The target was the bifunctional protein PyrR from an Elusimicrobiota bacterium.

Target sequence: MKVILKKGQINKIIQTLAKKVVKKYKKLDNLVIIGIHTNGVYIAQRLIEMIKKLKNKTIKLGYLDITFYRDDIGYRKVIQQPKETKIDFDINEKDVLLVDDVLYTGRTIRAAMEQILELGRPKSISVLVLIDRGLRELPIYAEFVGKKIKTTPNQQIELFLKETNGNDTIVLYNKK

Starting nanobody, numbered sequentially: EVQLVESGGGLVQAGGSLRLSCVASGITLKDNLTAWYRQPPGNERDWVATIVDDETDYADSVKGRFTVSRDNAKNTLYLQMNSLEPEDTATYYCWDAKYKIWGQGTLVTVSS

All structures and outcomes described here were computed, and none was measured.

Following Asp31Phe in CDR1, predicted affinity decreased relative to the starting design, which remained the template (the best design so far). Both residues formed a backbone-to-backbone hydrogen bond with target Met1, so the contacts did not explain the decline.

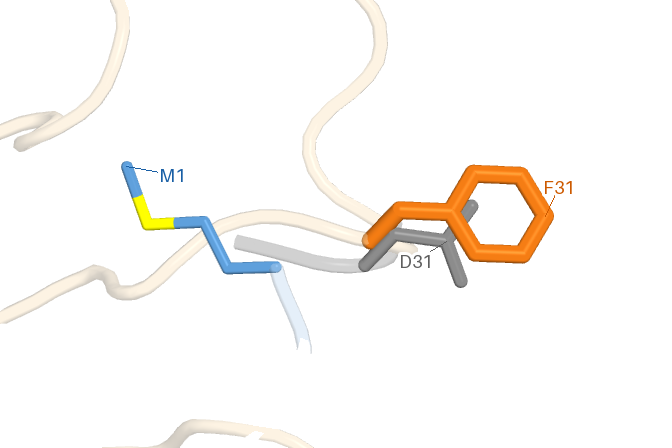
Asp31Phe beside target Met1, with the old side chain in gray, the new one in orange and the target in blue. Only one of the repeated predictions is pictured each time, with dashes for its possible hydrogen bonds; the description keeps to bonds found in a majority of the models.

Under Leu33Ile, also in CDR1, modelled binding was far worse. Leucine had rested against target Phe160 and Thr169, whereas the variant could not be placed reliably. Since the side chains are isomers, this patch probably required a particular shape as well as hydrophobicity.

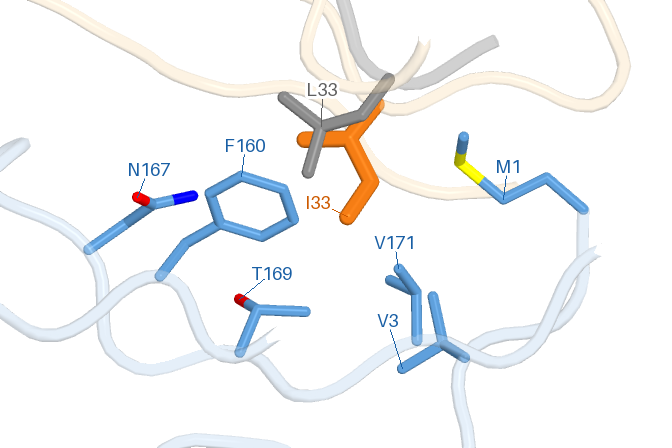
Leu33Ile among target residues including Phe160, Thr169 and Val171.

The predicted result of Lys98Tyr in CDR3 was improved binding. Lysine had lain against target Met1. Tyrosine kept that contact, reached target Tyr173 and Lys176, and hydrogen-bonded to the Lys176 backbone. Its broad ring apparently helped bridge the two ends of the target chain, and this variant became the template.

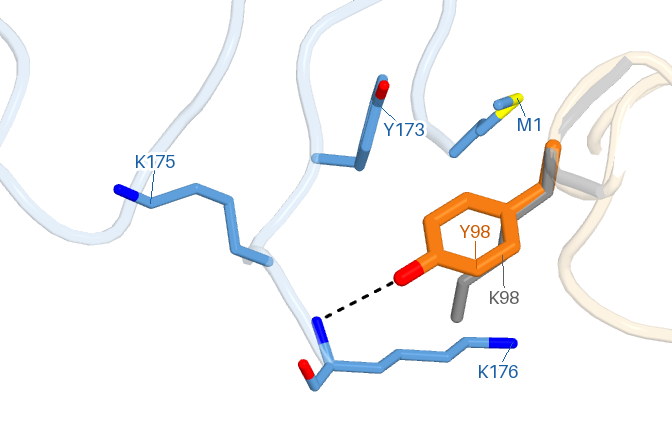
Lys98Tyr with target Met1, Tyr173, Lys175 and Lys176.

According to the model, Glu55Asp in CDR2 probably left recognition of the target intact. The shorter acid preserved the contact and salt bridge with target Lys6 and also met target Val3. Either length seemed adequate for pairing the charges, and the template kept Glu55.

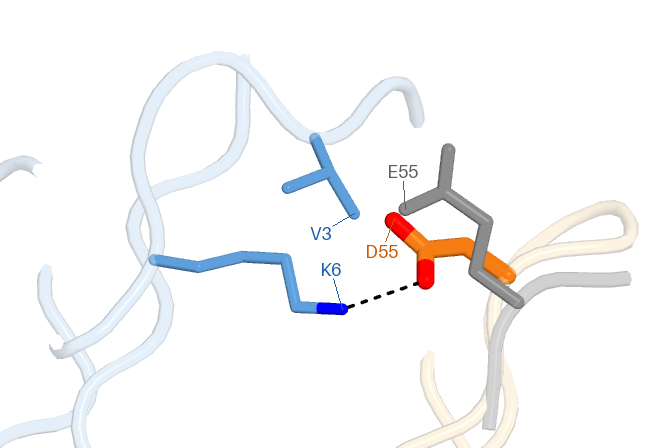
Glu55Asp with target Val3 and Lys6.

The model suggested that Thr28Ile left affinity about where it was. Neither residue at this CDR1 position engaged the target consistently, so the added hydrophobic surface presumably had nothing to cover. Thr28 was retained.

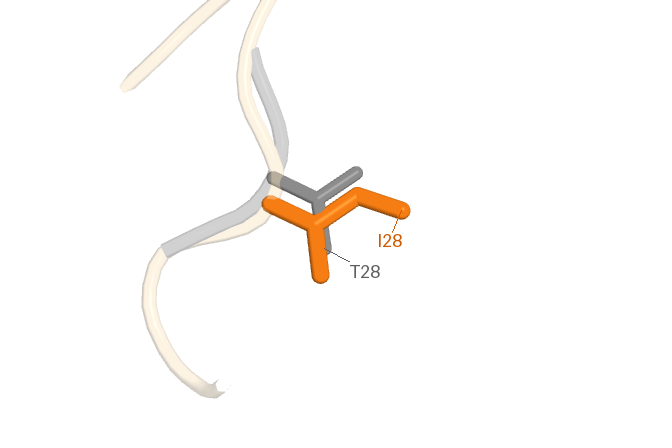
Thr28Ile, with no target residue near enough to be drawn.

Following Tyr98Gln, predicted affinity fell sharply relative to the template. Tyrosine had spanned target Met1, Tyr173 and Lys176, but glutamine yielded no dependable binding geometry. A smaller, neutral amide was probably a poor substitute for the ring's packing surface, and Tyr98 stayed.

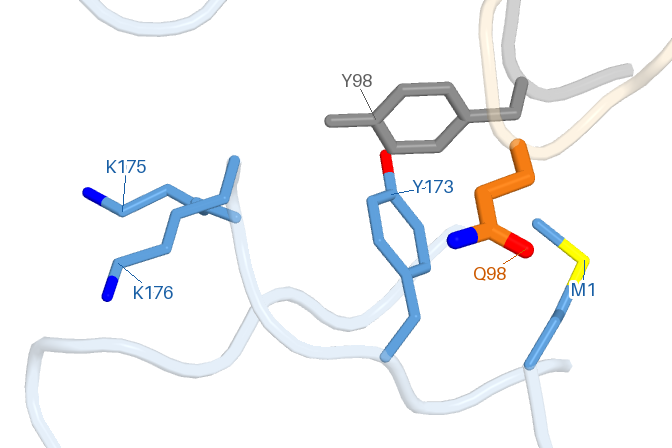
Tyr98Gln with target Met1, Tyr173, Lys175 and Lys176.

Under Tyr98Arg, computed binding was essentially unaffected. Arginine still lay against target Met1 and Tyr173, and it hydrogen-bonded to the backbone of target Asn174 in place of Lys176. Tyrosine and arginine both carry a large, flat group with long reach, which may explain their advantage over lysine and glutamine. The template kept tyrosine.

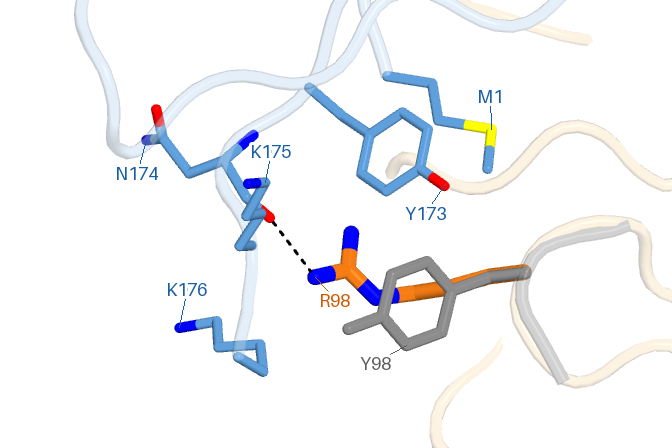
Tyr98Arg with target residues including Met1, Tyr173 and Asn174.

For Asp53Asn in CDR2, the prediction was improved binding. Aspartate had only grazed target Met1, whereas asparagine hydrogen-bonded to its backbone. The mutation removed a negative charge and supplied a hydrogen-bond donor at nearly constant size, and this step could not separate the two effects. Asn53 joined Tyr98 in the template.

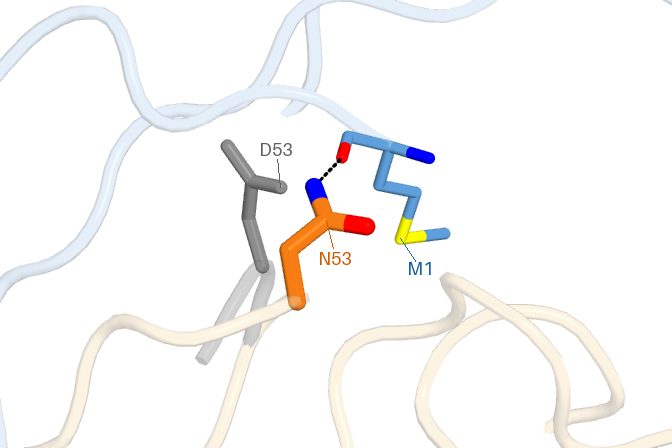
Asp53Asn beside target Met1.

According to the model, Ala97Gly in CDR3 probably enhanced recognition. Alanine had sat against target Phe160, while glycine only brushed target Met1, Glu158 and Phe160. These light contacts did not account for the gain, although removing the methyl group may have relieved crowding or let the loop settle differently. Gly97 was carried forward.

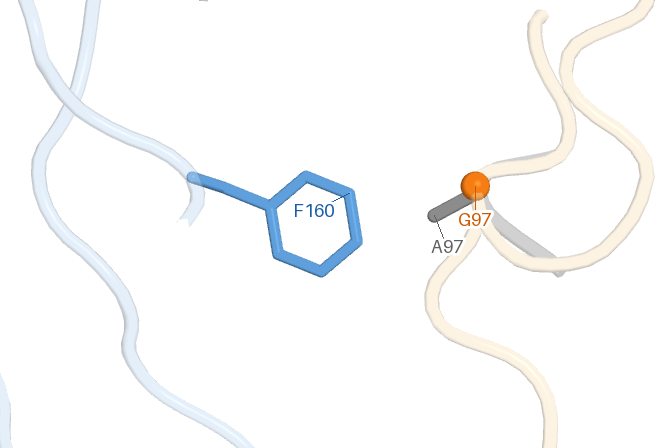
Ala97Gly beside target Phe160.

The model suggested that Asn53Val left affinity much lower than before. Valine lost the hydrogen bond to the target Met1 backbone and scarcely met that residue. Elsewhere, binder Asp31 lost its backbone bond to target Met1, binder Asn32 its hydrogen bond to target Lys176, and binder Glu55 its contact with target Val3. The branched, nonpolar side chain apparently disturbed both CDR1 and CDR2, and it was discarded.

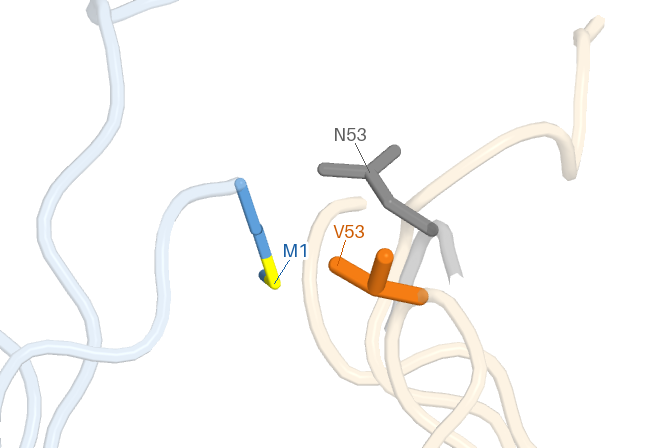
Asn53Val beside target Met1.

Following Trp95Phe in CDR3, predicted affinity was maintained. Tryptophan had pressed against target Phe160, whereas the smaller ring only skimmed target Phe160 and Asn165. Binder Lys100 gained a contact with Phe160, which may have compensated. Trp95 remained in the template.

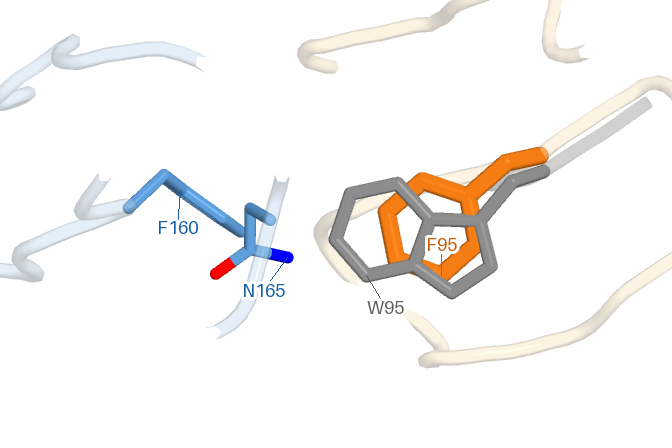
Trp95Phe with target Phe160 and Asn165.

Under Thr56Leu in CDR2, modelled binding was about the same. Both residues made only marginal contact with target Lys6, suggesting that a larger hydrophobic group had little to gain at this edge of the interface. Thr56 was kept.

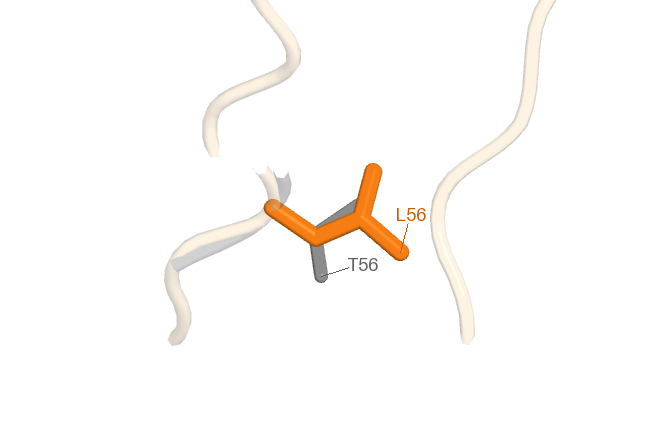
Thr56Leu, with no target residue near enough to be drawn.

The predicted result of Asp31Phe, now made on the template carrying Asn53, Gly97 and Tyr98, was much poorer binding. Aspartate had paired its backbone with that of target Met1, but the variant had no reliable placement and was rejected. Phenylalanine can form the same bond, so its cost in both backgrounds may have been indirect, perhaps through the shape of CDR1.

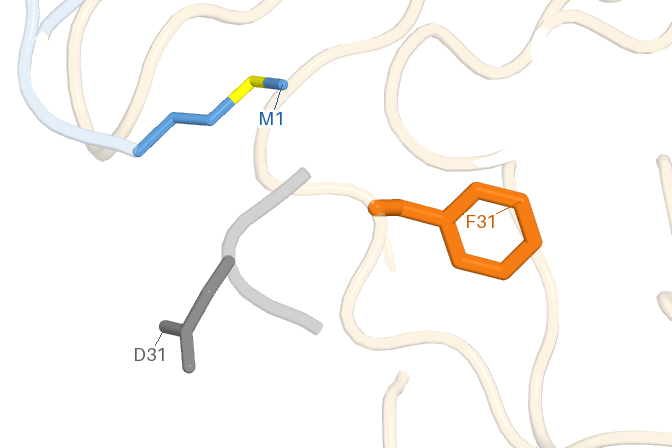
Asp31Phe beside target Met1, with the variant laid onto the template's pose.

According to the model, Asn53Ile probably impaired recognition severely. Where asparagine had bonded to the target Met1 backbone, isoleucine gave no trustworthy complex. Like valine, it branches at the beta carbon, which supported the inference that nonpolar bulk near the backbone fitted badly here. Asn53 stayed.

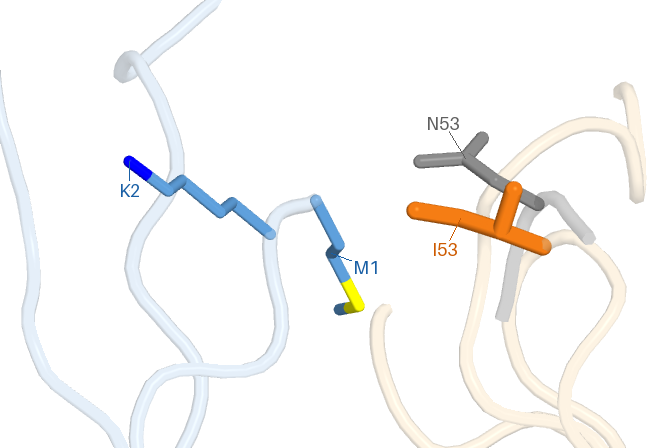
Asn53Ile with target Met1 and Lys2.

The model suggested that Gly97Lys left affinity far lower than before. Glycine had made glancing contact with target Met1, Glu158 and Phe160, and the variant could not be positioned with confidence. Although Glu158 offered an opposite charge, the order of glycine, then alanine, then lysine implied that space or backbone freedom mattered more. Gly97 was retained.

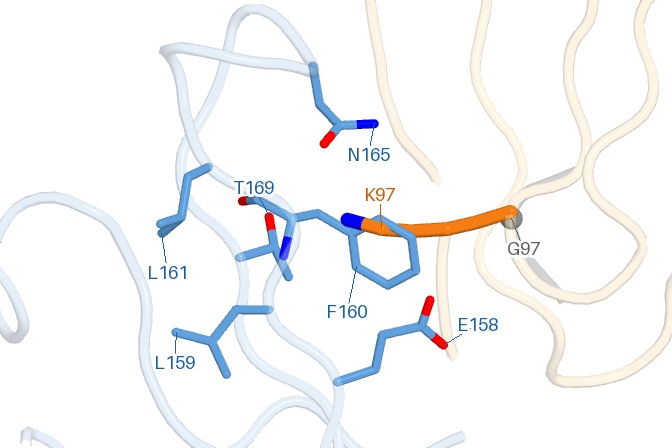
Gly97Lys laid onto the template's pose, with target residues including Glu158, Phe160 and Asn165.

Following Leu33Ser, predicted affinity decreased greatly. Leucine had covered target Phe160 and Thr169, while the small, polar serine produced no convincing bound arrangement. Together with the isoleucine result, this pointed to a need for both the nonpolar bulk and the shape of leucine, which was kept.

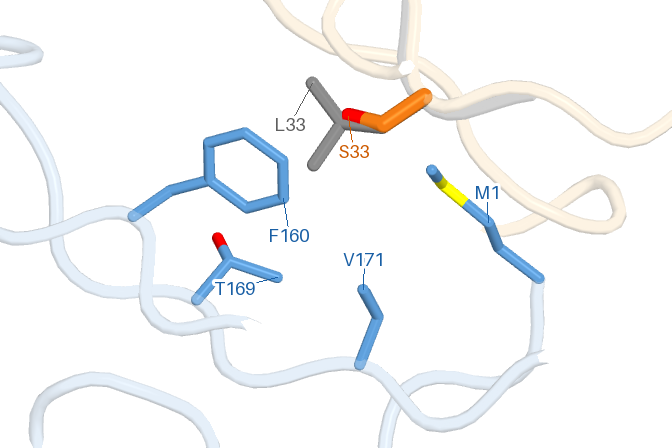
Leu33Ser laid onto the template's pose, with target Met1, Phe160, Thr169 and Val171.

Under Asn53Gly, computed binding was essentially unaffected. Glycine gave up the hydrogen bond to target Met1 and made no lasting contact, and binder Asn32 lost its bond to target Lys176. Binder Asp31, however, gained a further hydrogen bond to the Met1 backbone. The asparagine bond therefore seemed replaceable, and the earlier gain over aspartate may have owed much to removing the charge. The template was unchanged.

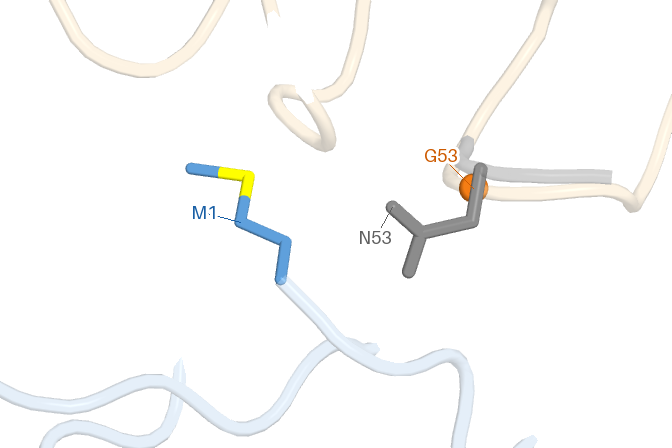
Asn53Gly beside target Met1.

The best design overall was Asp53Asn + Ala97Gly + Lys98Tyr. It was predicted to bind far better than the starting nanobody, and its interface was modelled with confidence.

Final sequence: EVQLVESGGGLVQAGGSLRLSCVASGITLKDNLTAWYRQPPGNERDWVATIVNDETDYADSVKGRFTVSRDNAKNTLYLQMNSLEPEDTATYYCWDGYYKIWGQGTLVTVSS

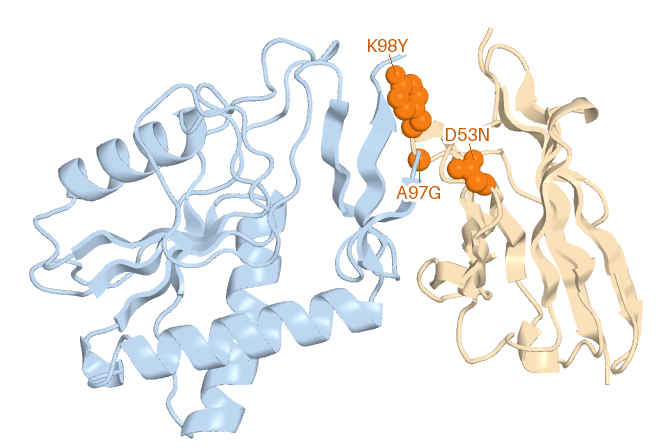
The final complex, with the target in pale blue, the binder in pale orange and the side chains that differ from the start as orange spheres.

The predictions favored a binder that engaged both ends of the target chain together with the strand surface around Phe160. At the chain ends, binder position 98 was best served by a large, flat group, tyrosine or arginine, against target Met1 and Tyr173. Binder Asp31 and Asn53 hydrogen-bonded to the Met1 backbone, although glycine, also neutral and without beta branching, did about as well at 53. Around target Phe160, the preferred binder residues were leucine at 33, glycine at 97 and either tryptophan or phenylalanine at 95. Either acid at binder position 55 paired with target Lys6.

Other modelled contacts were never varied, so their importance remained untested: framework Tyr37 and Trp47 and CDR2 Asp57 met the target loop from Asn165 to Asn167, binder Val52 lay against target Met1 and Val3, and binder Lys100 formed a salt bridge with target Glu158. Added hydrophobicity at peripheral binder positions 28 and 56 brought no predicted benefit. The predictions favored avoiding phenylalanine at 31, isoleucine or serine at 33, aspartate and especially valine or isoleucine at 53, alanine and especially lysine at 97, and lysine and especially glutamine at 98.